User: The target sequence is MNYCGIKKTDIANGLGVRVSLFVSGCRNHCPGCFQPETWDFDFGEPFTRDTEKEIMKALRPFWIQGLSILGGEPMEPENQKALLPFLKRVRRELPDKDVWLYTGYRLEDIAESPLLHYVDVLVDGPFVEAEKDAGLPFRGSRNQRIIQL
The starting binder sequence is DHQLRNIIRILVRILAVALRRFGNPVFSDLAKELKGAKSKEELLRLIEKYKEKVKGDPSFEEVMDYLYDVVRDN

Structure prediction before any mutation:
Amino acid sequence: MNYCGIKKTDIANGLGVRVSLFVSGCRNHCPGCFQPETWDFDFGEPFTRDTEKEIMKALRPFWIQGLSILGGEPMEPENQKALLPFLKRVRRELPDKDVWLYTGYRLEDIAESPLLHYVDVLVDGPFVEAEKDAGLPFRGSRNQRIIQL
Amino acid sequence: DHQLRNIIRILVRILAVALRRFGNPVFSDLAKELKGAKSKEELLRLIEKYKEKVKGDPSFEEVMDYLYDVVRDN
């Protein structure tokens, strides 16, 4: 898996101050996508054990509420495979941190994924330009849902 | 300056968590002064001032050092 960004003090992509991981790779190719470069699975940098250590260190301060996972598409099979052991580690070593995951898929289509056992809040649904609403918290369009798991 | 406002929002949220954890008004007092700052240099001076006020408490000094690094790195 590759990633294209890490924000260590993000306030835009979930509750509180967060560490946000932006993964690369997406097959959704939504019309009006703002970052089509993230569709490429080879975009950005390799997600390695050193990347995991950097994120875990950034999560340690008590004022960091949790981890947000977004970017391209975290629920692509390749990305799920790499994220699963990492999210198990986050839950095991940092049990007080929540996990938010953003996906263009809908929960009904991905409900069987073992990755969701390690996610506290799922923001699901594709971006739909006709339903765009800049006033929505943590969403780009009204069709998207914030789901407590 | 949208960058300065974003930095201030981050600092204020960290201070709100510290206030809830420790109950010390120093964190709300600093948050109030940071909201009025007009530059990164003013933010850094305010953080250093408050670090001196909490000198001798490692947990409070750690919060102040983190705020400083947030300003410096953004």
Where do they meet?

Advisor: This 74-residue minibinder sits against loops of a bacterial anaerobic ribonucleoside-triphosphate reductase-activating protein. Its helix 1 reaches target Thr9, Ile11, Val17, Phe62 and Trp63, while helix 4 meets Thr9 and Trp63. All structures and outcomes here come from computation, not measurement. Mutations are always in the binder, and each variant is built on and compared with the incumbent, the best design so far.

User: Binder Ile10 rests on target Thr9 and Ile11, and binder Arg21 on target Phe62. What happens with Ile10→Phe and Arg21→Met?

Advisor: Predicted binding is much weaker, and no reliable pose emerges. A rigid ring may crowd the space that isoleucine fills, though losing the arginine could also matter.

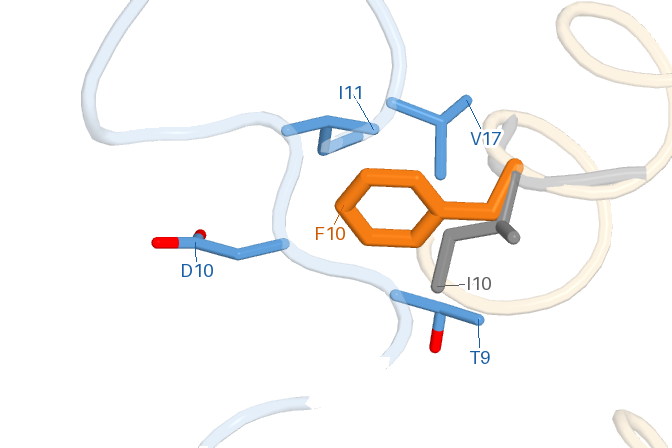
Ile10→Phe, overlaid on the earlier pose near target Thr9, Ile11 and Val17, with the old side chain gray, the new one orange and target residues blue. Here and below, any dashes link polar atoms that lie close in one sampled model; the text counts only contacts that most of the models share.

User: What about Glu62→Leu with Tyr66→Val? Both original residues touch target Trp63, and the tyrosine also meets target Thr9.

Advisor: The pair is computed to be strongly unfavorable, leaving the binder's placement uncertain. Both substitutions remove polar groups, and valine suits a helix poorly, so either could contribute.

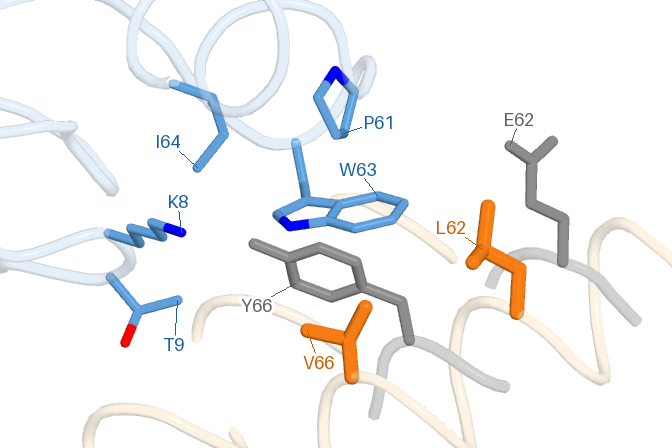
Tyr66→Val and Glu62→Leu beside target Thr9, Pro61 and Trp63.

User: And Ile10→Tyr with Val63→Phe, replacing contacts with target Thr9 and Ile11, and with target Trp63, respectively?

Advisor: These are predicted to diminish binding sharply. The model finds no convincing arrangement, perhaps because aromatic rings are too bulky where smaller branched side chains fit.

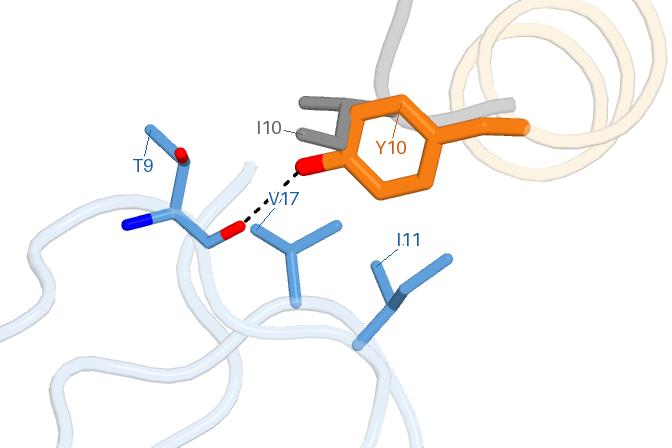
Ile10→Tyr near target Thr9, Ile11 and Val17.

User: Binder Arg13 lies against target Ile11 and Val17. How does Arg13→Asn fare with Arg21→Lys, at the contact with target Phe62?

Advisor: Predicted binding is essentially unchanged, so the starting design stays. Binder Asn13 keeps target Val17 but loses Ile11, and binder Lys21 still lies on target Phe62. Neither arginine appears essential, and lysine's carbon chain plausibly does the same packing job.

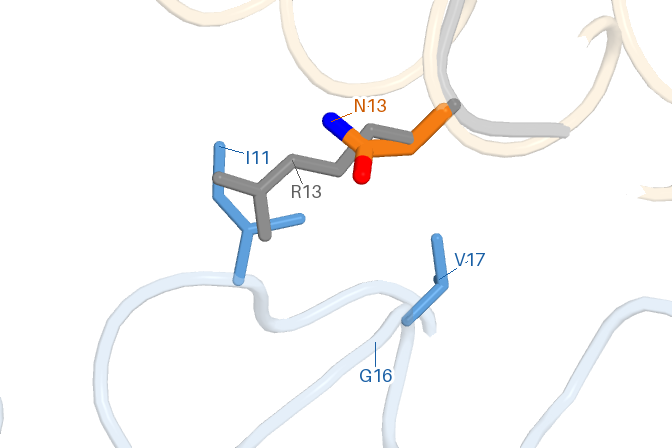
Arg13→Asn near target Ile11, Gly16 and Val17.

User: Suppose Ile10→Tyr comes with Tyr66→Gln. Both old side chains touch target Thr9, with the isoleucine also on Ile11 and the tyrosine on Trp63.

Advisor: The combination is computed to be highly unfavorable, with no dependable pose. Every ring tried at binder position 10 accompanies this result, which suggests limited room, although none is tested alone.

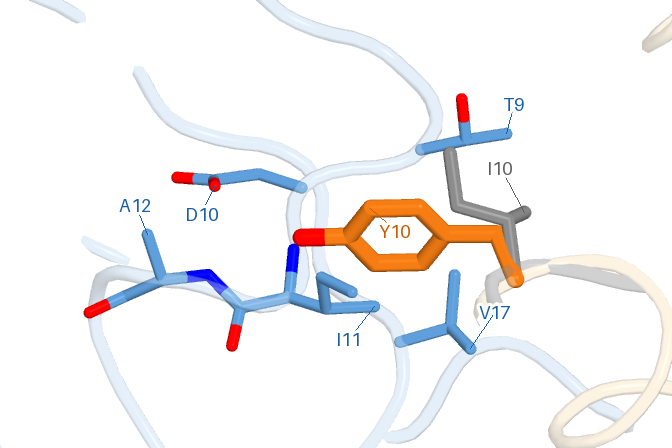
Ile10→Tyr, overlaid on the earlier pose near target Thr9, Ile11 and Val17.

User: What do Arg13→Leu and Ile14→Ala do? The arginine covers target Ile11 and Val17, and the isoleucine meets target Trp63.

Advisor: Predicted binding is far weaker, and the complex has no well-defined geometry. Alanine may leave a gap against the tryptophan's ring, but the leucine's share is unknown.

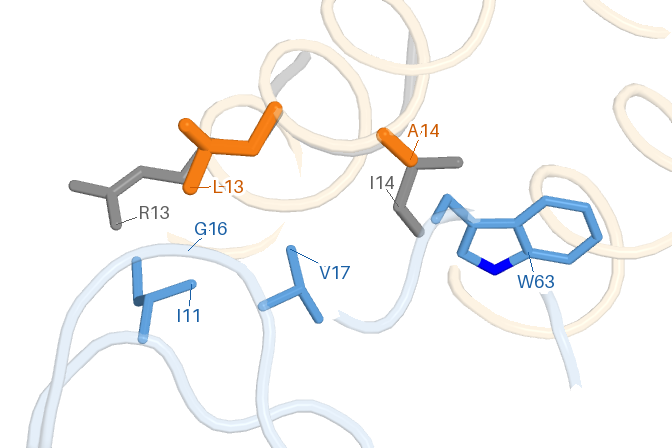
Arg13→Leu and Ile14→Ala near target Ile11, Val17 and Trp63.

User: How about Arg13→Met, at target Ile11 and Val17, together with Tyr66→Phe, at target Thr9 and Trp63?

Advisor: They are predicted to diminish binding greatly. Binder Met13 touches only target Gly16. Binder Phe66 adds target Val17 and Ile64 to the tyrosine's partners, and binder Asp73 hydrogen-bonds to target Thr9. However, binder Arg9, Ile10 and Val17 lose their respective contacts with target Ile11, Thr9 and Trp63. The binder seems to shift toward helix 4 at the expense of helix 1.

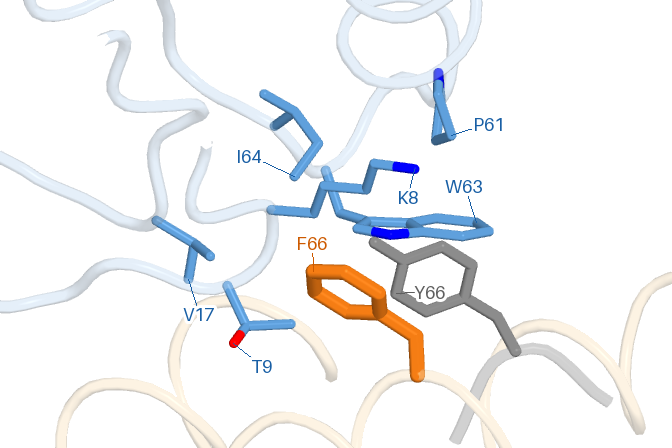
Tyr66→Phe among target Thr9, Val17, Trp63 and Ile64.

User: What if Arg13→Lys, again at target Ile11 and Val17, joins Ile14→Glu, at target Trp63?

Advisor: This is computed to be very unfavorable, and no credible pose is found. Lysine is a conservative change, so the likelier cause is a carboxylate buried in nonpolar surroundings.

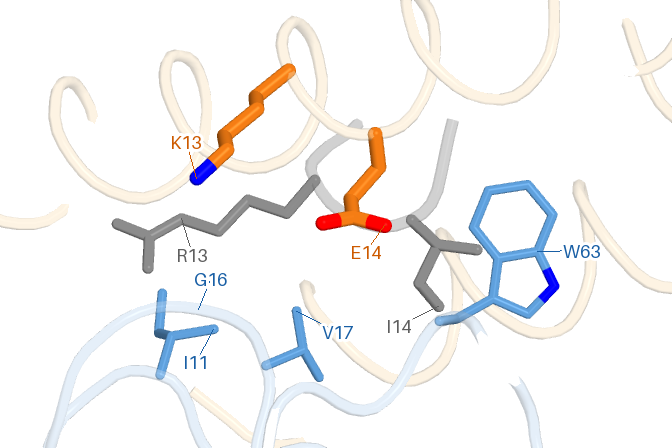
Ile14→Glu and Arg13→Lys near target Ile11, Val17 and Trp63.

User: Consider Ile10→Val with Tyr66→Phe. The originals share target Thr9, and touch target Ile11 and Trp63 respectively.

Advisor: Predicted binding is weaker. Binder Val10 retains only target Ile11, while binder Phe66 again extends to target Val17 and Ile64. Binder Asp73 and Asn74 hydrogen-bond to target Thr9, but binder Arg9 and Arg13 lose their packing. The new bonds apparently cannot offset a looser helix 1.

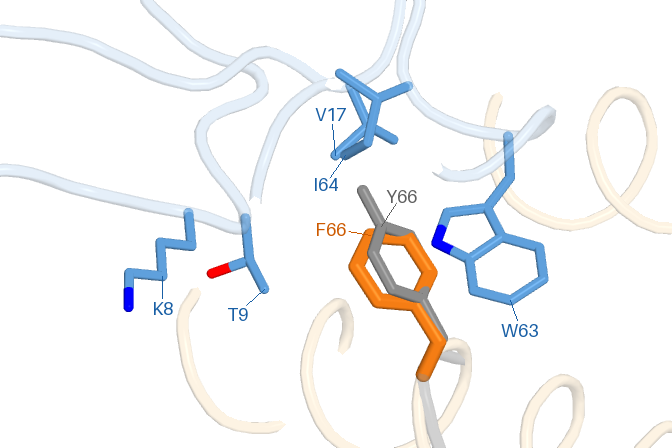
Tyr66→Phe near target Thr9, Val17, Trp63 and Ile64, with the old binder overlaid on the new pose.

User: Binder Arg9 leans on target Ile11. What comes of Arg9→Leu plus Tyr66→Phe, at target Thr9 and Trp63?

Advisor: Together they are predicted to diminish binding substantially. Binder Leu9 finds no lasting partner, and binder Phe66 spreads as before. Binder Ile10 leaves target Thr9, and binder Arg13 leaves target Ile11 and Val17. The recurring rearrangement points to the phenylalanine, without isolating it.

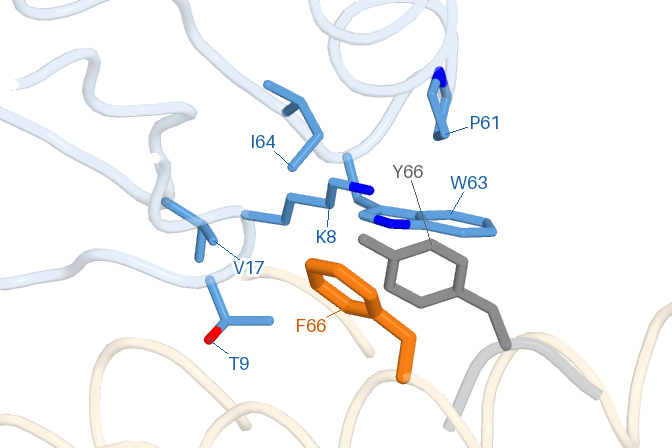
Tyr66→Phe beside target Thr9, Val17, Trp63 and Ile64.

User: And Asn6→Asp with Ile14→Val? The asparagine grazes target Ile11, and the isoleucine rests on target Trp63.

Advisor: That pairing is computed to be unfavorable. Both new residues keep those contacts, and binder Val70 gains target Thr9, but binder Arg13 loses target Val17. The shorter valine may fill its space less well, though the added charge could also count.

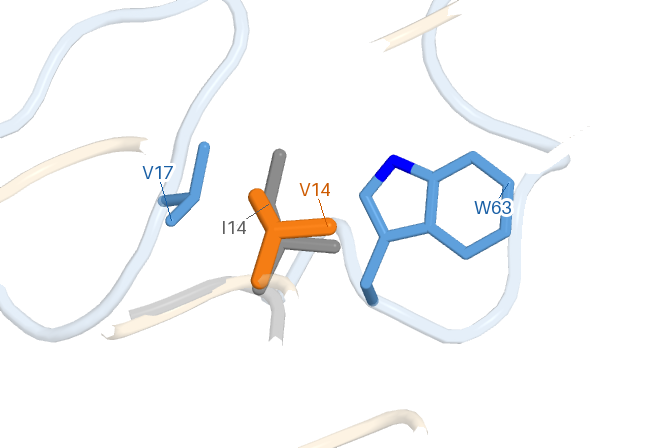
Ile14→Val near target Val17 and Trp63.

User: Binder Ile14 and Glu62 both contact target Trp63. What is the effect of Ile14→Tyr and Glu62→Gln?

Advisor: Predicted binding is much weaker, with no trustworthy placement. Glutamine preserves glutamate's shape, so crowding by the tyrosine seems the more plausible explanation.

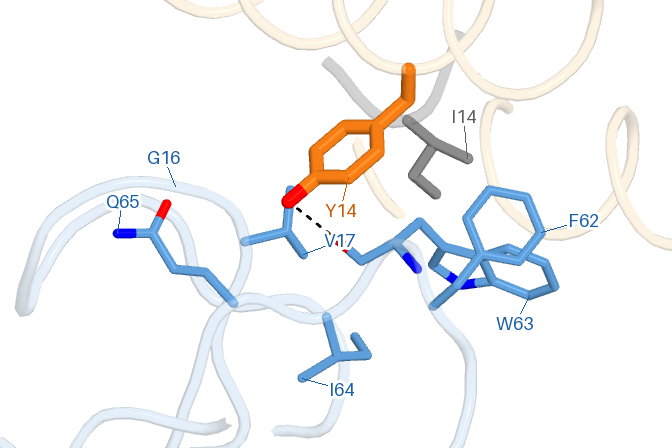
Ile14→Tyr near target Val17, Phe62 and Trp63.

User: What about Arg9→Gly and Tyr68→Ala? The arginine touches target Ile11, and the tyrosine has no persistent target contact.

Advisor: They are predicted to boost binding, and this variant becomes the incumbent. Binder Gly9 only brushes target Ile11, and binder Ala68 stays off the target. The contacts do not explain the gain, and neither mutation can be credited separately.

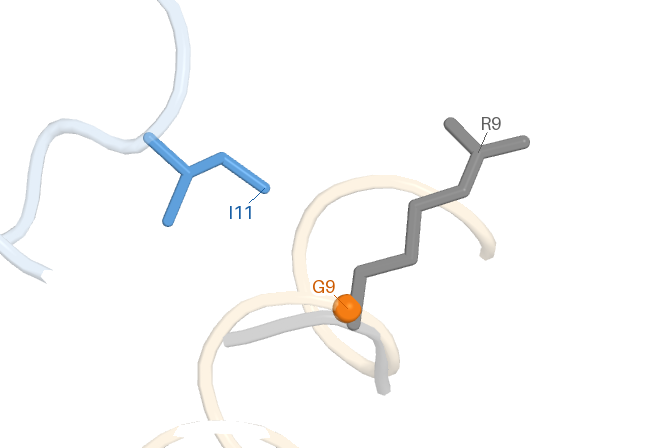
Arg9→Gly near target Ile11.

User: With those carried forward, how do Ile14→His, at target Trp63, and Tyr66→Phe, at target Thr9 and Trp63, perform?

Advisor: They are computed to be strongly unfavorable, and the pose becomes uncertain. Earlier variants with binder Phe66 still have defined poses, hinting that the polar histidine ring fits badly, although the background now differs.

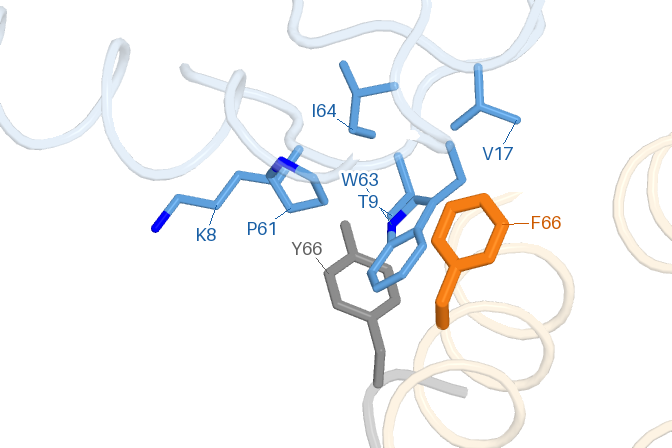
Tyr66→Phe near target Thr9, Val17, Trp63 and Ile64.

User: What happens with Arg13→Met and Tyr66→Asp? The arginine still contacts target Ile11 and Val17, and the tyrosine target Thr9 and Trp63.

Advisor: Predicted binding is stronger, so both mutations join the incumbent. Binder Met13 spans target Ile11, Gly16 and Val17. Binder Asp66 gives up target Thr9 but touches and hydrogen-bonds to target Trp63. Binder Glu62 and Val63 leave that tryptophan, while binder Ala18 and Val63 gain target Phe62.

Flexible, nonpolar methionine plausibly suits this patch, and aspartate can accept a hydrogen bond from tryptophan's ring NH. The same methionine fares poorly with binder Phe66 in the earlier background, so its value may depend on context.

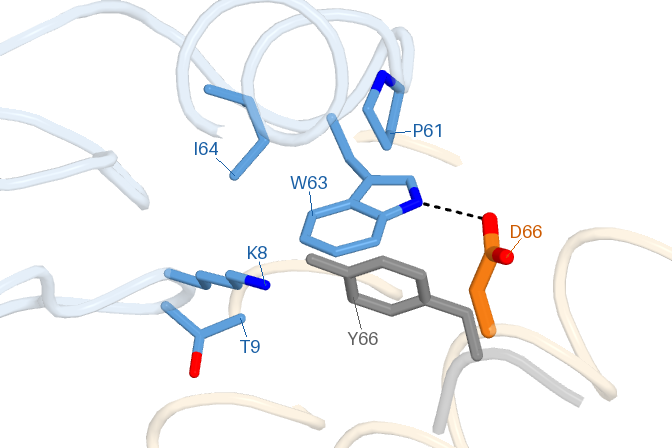
Tyr66→Asp beside target Thr9, Pro61 and Trp63.

User: Binder Asn6 skims target Ile11, and binder Phe22 lies on target Phe62. How do Asn6→Leu and Phe22→Ile compare?

Advisor: They are predicted to diminish binding, and the incumbent stays. Binder Leu6 now sits against target Ile11, but binder Ile22 scarcely reaches target Phe62. The lost aromatic pairing probably outweighs the added contact.

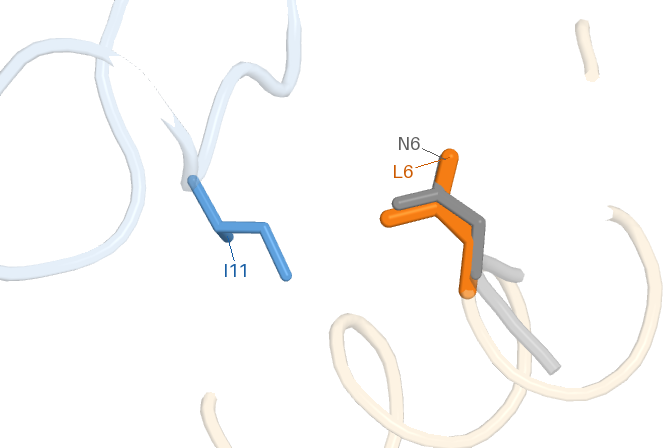
Asn6→Leu near target Ile11.

User: Which design is best overall, and what does this target want?

Advisor: The best carries Arg9→Gly, Arg13→Met, Tyr66→Asp and Tyr68→Ala. Its predicted binding is much stronger than the starting design's, and its modelled interface is confident.

Its sequence is DHQLRNIIGILVMILAVALRRFGNPVFSDLAKELKGAKSKEELLRLIEKYKEKVKGDPSFEEVMDDLADVVRDN

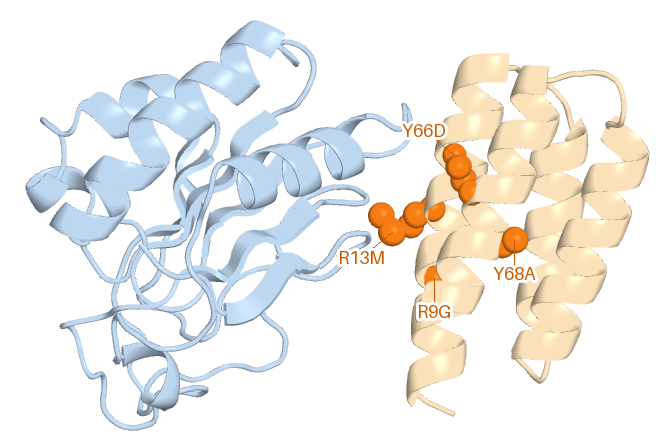
The whole final complex, with the target pale blue, the binder pale orange and side chains that differ from the start as orange spheres.

The predictions favor a closely fitted, mostly nonpolar face on helix 1, though paired mutations leave individual roles tentative. That means isoleucine at binder position 10 against target Thr9 and Ile11, flexible methionine at 13 across target Ile11, Gly16 and Val17, and isoleucine at 14 against target Trp63. Binder Val17 bridges target Trp63 and Phe62, and binder Ala18, Arg21, Phe22 and Val63 surround that phenylalanine. A long side chain at 21 and a ring at 22 seem suitable there. On helix 4, the predictions favor a short hydrogen-bond acceptor at 66 facing target Trp63, while binder positions 9 and 68 need no large side chain.

They disfavor rings at binder positions 10, 14 and 63, smaller or charged residues at 14, and phenylalanine at 66, whose extra contacts come with lost packing on helix 1.